Interviewer: The target is a putative bacterial acetyltransferase: MQIREANIKDSEGIKSLHLQAFDDSEAKLVSDLAVNLLHEKSTIKIISLVAIYKDTVIGHVTFSPVFLDSTGKHFGYILAPLAVLPAHQNQGAGSKIVKHGLDTISSLGAFIVFVYGDPQYYSRFGFKKEPAQNFTPPYVLEYPEGWQAMKLNSAVFPEGSRLTCVNSLNDPQLW

The starting design is a 70-residue minibinder: QEELSPEERRRRLRDEVASFFWIIHKTLRRLRAAVRERDGDPDSPDVRAVEELIALNKAAREAMQALLDQ

Where do they meet?

Designer: Mainly along the binder's first helix, which lies against target Y143 and the stretch from Y116 to Q120. Binder arginines reach the surrounding acidic residues, including target D24, E142 and E145. Every structure and effect on binding here is computed rather than measured.

Interviewer: The first round is H25F. Binder H25 rests against target E142 and Y143. Is the variant predicted to bind more tightly or more loosely?

Designer: More tightly, so it becomes the running best. Phenylalanine keeps both contacts, and its larger, nonpolar ring probably covers the tyrosine better.

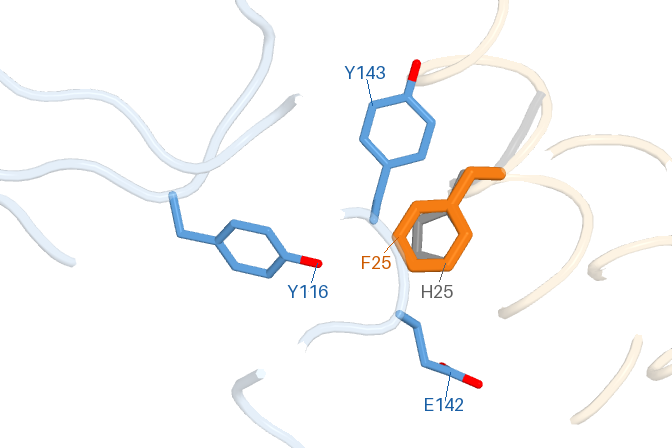
H25F beside target Y116, E142 and Y143, with the old side chain gray, the new one orange and the target blue. These views use one predicted model apiece and draw its polar contacts as dashes; the description keeps to bonds found in a majority of the models.

Interviewer: Binder R30 now forms salt bridges with target D23 and D24. Does R30Y diminish predicted binding?

Designer: No, it is about the same, and R30 stays. Tyrosine lies against target D24 and S25, while binder R29 picks up a salt bridge to target E26, perhaps offsetting the lost pairings.

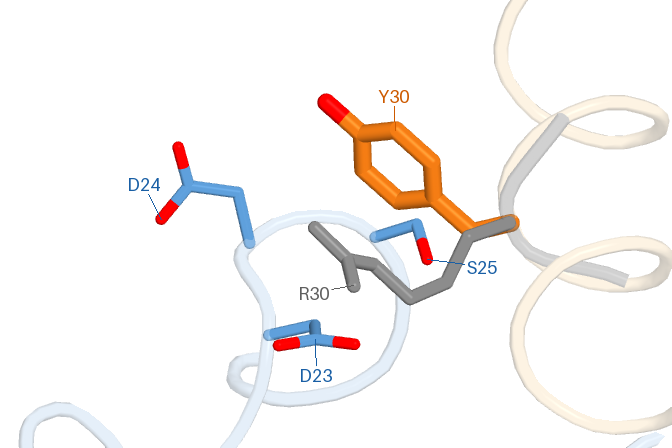
R30Y with target D23, D24 and S25.

Interviewer: N57, on the binder's second helix, only grazes target Y143. Is N57F predicted to be the better binder?

Designer: No, far worse, and the binder has no reliable placement. A bulky ring may not fit there, though the contacts cannot confirm that.

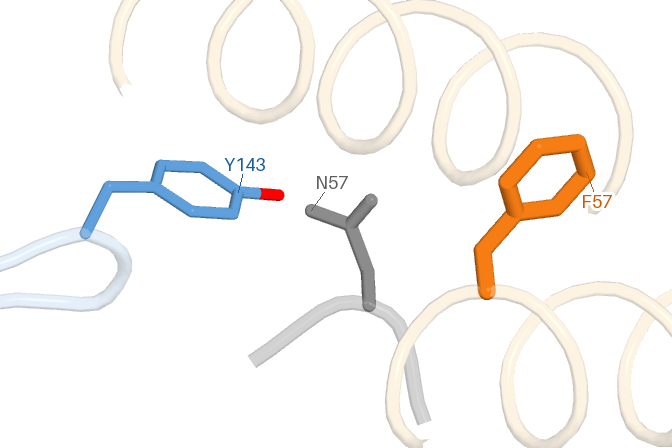
N57F with target Y143.

Interviewer: Next is F21N+R32F. Binder F21 sits against target Y143, and binder R32 pairs with target E142. Tighter or looser in the prediction?

Designer: Much looser, with no dependable arrangement. An aromatic contact and a charge pair are removed together, so I cannot divide the blame.

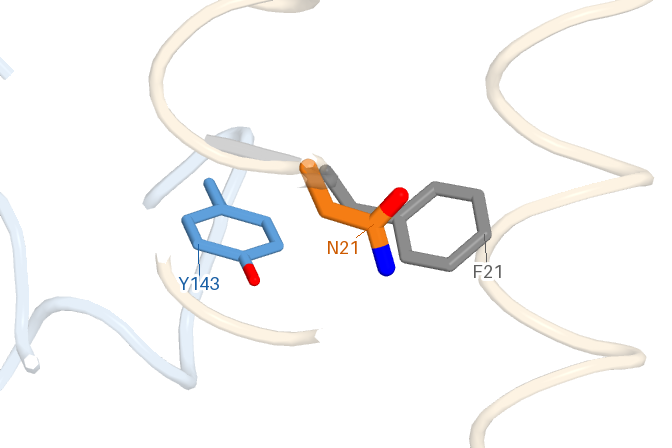
F21N with target Y143.

Interviewer: In F25L+R61Y, binder F25 touches target E142 and Y143, while R61, on the second helix, lies against target Y143 and pairs with E145. Is computed binding diminished?

Designer: Yes, greatly, and the complex becomes uncertain. Leucine lacks a flat ring and tyrosine lacks a positive charge; either could matter.

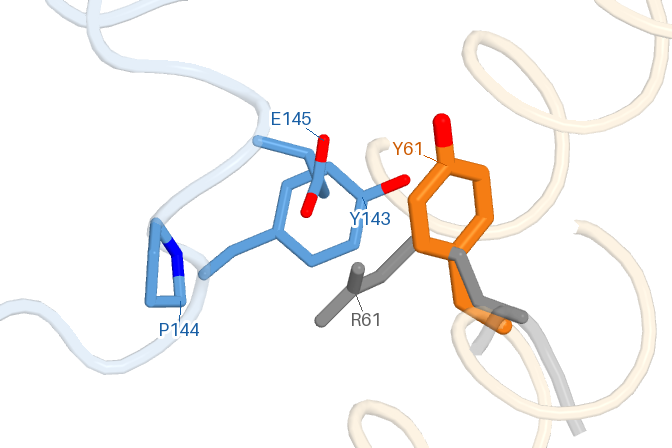
R61Y with target Y143, P144 and E145.

Interviewer: Binder R29 forms a salt bridge with target E142 and a hydrogen bond to the backbone of Q173. Is R29N predicted to do better?

Designer: No, worse, without a trustworthy placement. Asparagine is neutral and probably too short to span those partners.

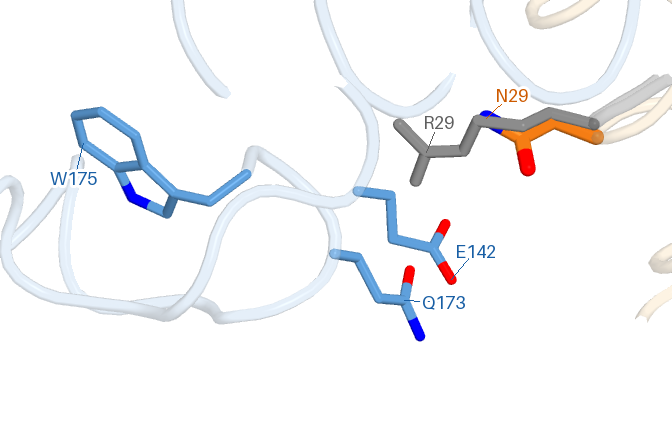
R29N with target E142, Q173 and W175.

Interviewer: F21V alone changes that binder ring beside target Y143. Should we expect tighter or looser binding?

Designer: Looser, and the binder's position is unclear. Valine is still hydrophobic, which suggests that the site also needs the ring's size or shape.

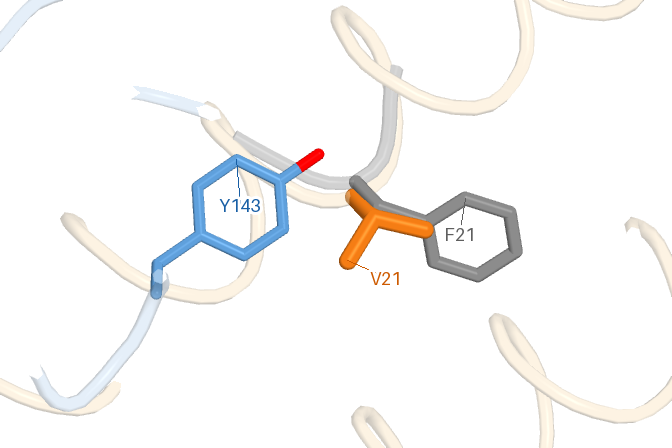
F21V with target Y143.

Interviewer: R29N+A33T replaces the arginine that reaches target E142 and Q173, plus an alanine that brushes target S25. Does predicted binding suffer?

Designer: Yes, severely, with no convincing complex. The drop exceeds that of R29N alone, so threonine may add a cost, at least in this combination.

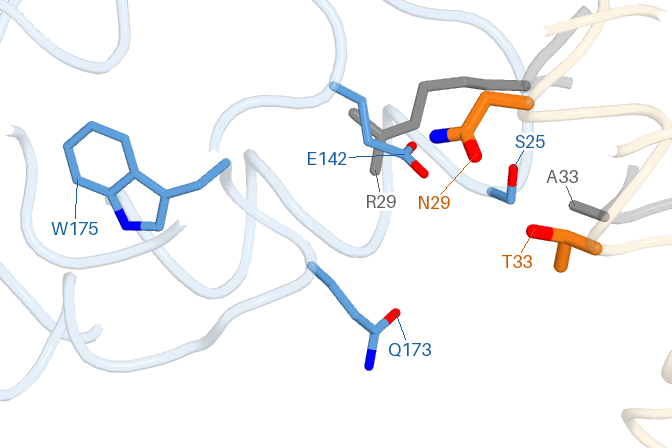
R29N+A33T with target S25, E142, Q173 and W175.

Interviewer: R29E reverses the charge of that same partner of target E142 and Q173. Is it the better binder in the model?

Designer: No, worse. The glutamate sits near target E142, like charge beside like, and the backbone hydrogen bond is gone. Together with the asparagine result, this suggests a need for a long, positive side chain.

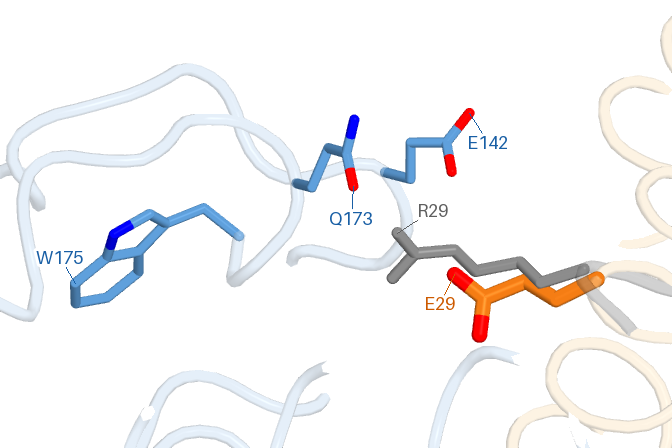
R29E with target E142, Q173 and W175.

Interviewer: Consider F21S+K26Q. Binder F21 contacts target Y143, and binder K26 pairs with target E26. Which way does predicted binding move?

Designer: It is far looser, with no settled placement. That fits the other losses of the F21 ring, but the lysine's share cannot be separated.

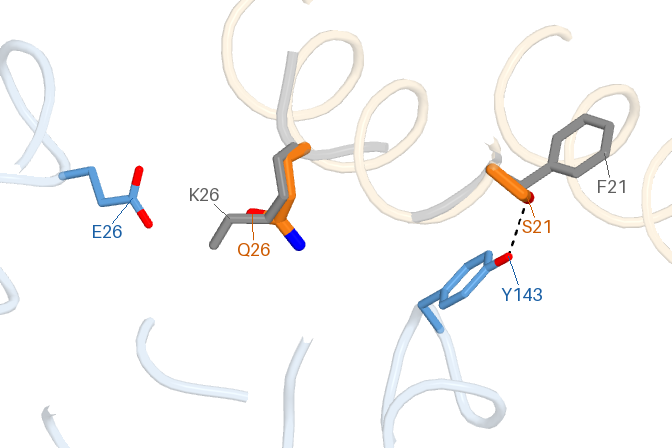
F21S+K26Q with target E26 and Y143.

Interviewer: Binder A18 touches target P119 and has a backbone hydrogen bond with Y143. Does A18L weaken modelled binding?

Designer: No, it greatly strengthens it, and this becomes the running best. Leucine keeps those contacts and also reaches target E145, probably filling space that alanine leaves empty. Binder D15 gains contacts with target Q120 and S123, and binder R61 a hydrogen bond to the backbone of target E142, although binder W22 loses touch with target P119 and G146.

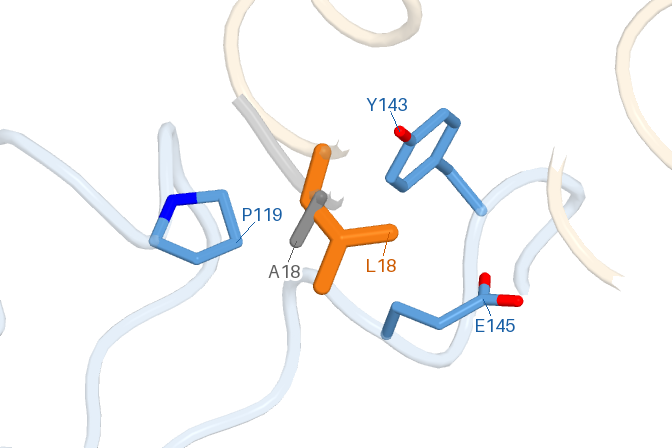
A18L with target P119, Y143 and E145.

Interviewer: Then comes D15L+I23H. Binder D15 touches target Q120 and hydrogen-bonds to S123; binder I23 has no consistent partner. Is the pair predicted to bind better?

Designer: Yes, and both replacements join the running best. L15 gives up the hydrogen bond but nestles against target P119, Q120 and S123, while binder H23 only skims target D118. Nonpolar packing by the leucine is a plausible reason, but neither replacement appears alone.

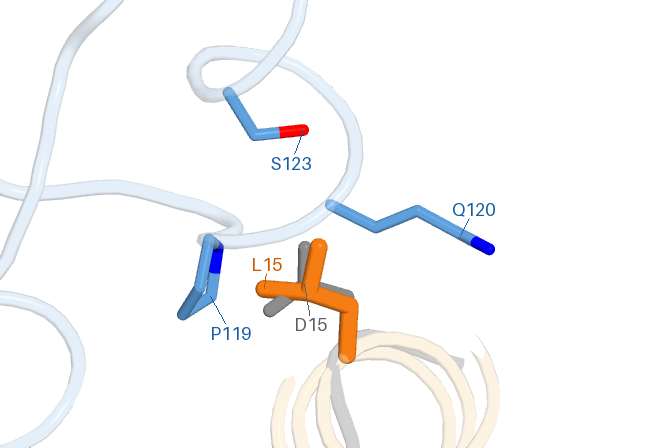
D15L with target P119, Q120 and S123.

Interviewer: Binder E16 makes only glancing contact with target Q120. Is E16L expected to bind more tightly or more loosely?

Designer: Neither; it does about as well, so E16 stays. Leucine is just as peripheral, and presumably buries too little surface to help.

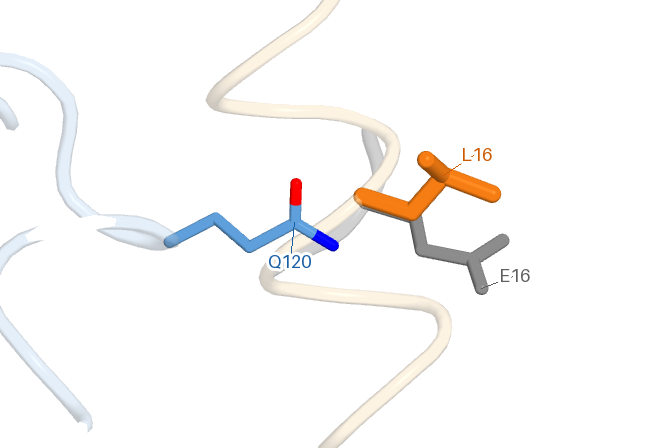
E16L with target Q120.

Interviewer: F25V replaces the binder ring against target E142 and Y143. Is predicted binding diminished?

Designer: Yes. Valine still touches target Y143 but no longer E142, and binder W22 and R61 each lose a backbone hydrogen bond with the target. A broad ring seems to support the neighboring contacts too.

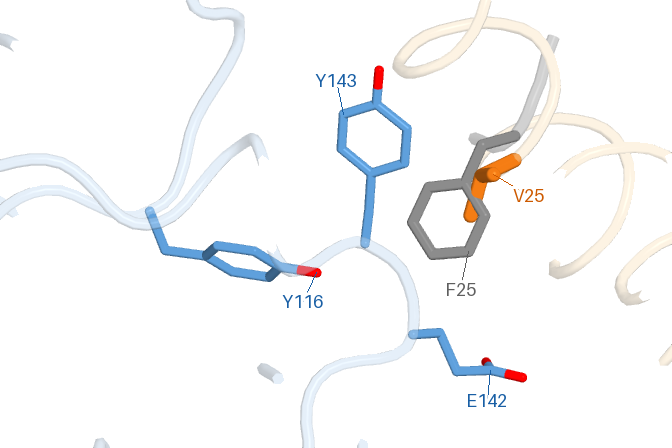
F25V with target Y116, E142 and Y143.

Interviewer: In R32I+R61E, binder R32 pairs with target E142, while binder R61 pairs with target E145, touches Y143 and bonds to the E142 backbone. Is this computed to be better?

Designer: No, far worse. Isoleucine finds no lasting contact, and the new glutamate sits near negatively charged target E145. Lost attraction and added repulsion probably combine, in unknown proportions.

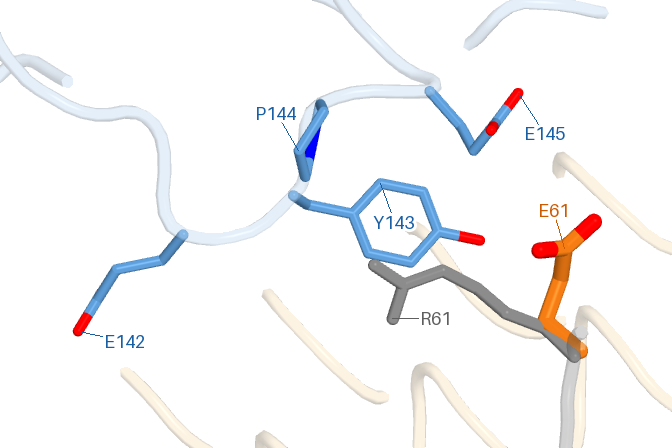
R61E with target E142, Y143, P144 and E145.

Interviewer: R32Y changes only the binder's R32, with its salt bridge to target E142. Tighter or looser, by prediction?

Designer: Looser. Tyrosine makes no stable target contact, and binder R61 loses its hydrogen bond to the backbone of target E142. Charge appears more useful here than hydrophobic bulk, consistent with the paired variants carrying phenylalanine or isoleucine.

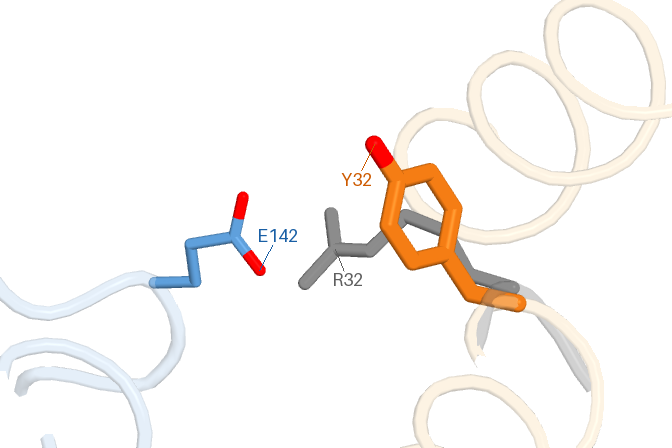
R32Y with target E142.

Interviewer: Which design comes out best overall?

Designer: The one carrying H25F+A18L+D15L+I23H, with a confidently modelled interface and predicted binding far better than the start: QEELSPEERRRRLRLEVLSFFWHIFKTLRRLRAAVRERDGDPDSPDVRAVEELIALNKAAREAMQALLDQ

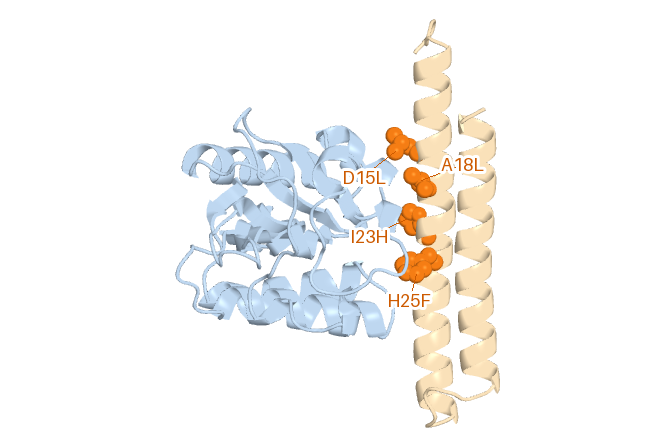
The whole final complex, with the target pale blue, the binder pale orange and side chains that differ from the start as orange spheres.

Interviewer: What does this target want from a binder?

Designer: The predictions favor nonpolar packing at the center and positive charge around it. Target Y143 is best served by phenylalanines at binder positions 21 and 25, alongside W22, which also contacts target Y116 through D118 but is never varied. Near target P119, leucine at binder position 18 gives the largest predicted gain, and leucine at 15 is favored in combination with histidine at 23.

For the acidic rim, the predictions favor arginines at binder positions 29 and 32, facing target E142, and probably at 61, facing target E145, though that position changes only in pairs. Binder positions 16 and 30 tolerate the replacements tried. The predictions argue against shrinking the central rings, putting phenylalanine at binder position 57, or trading the arginines that face target E142 and E145 for neutral or acidic side chains.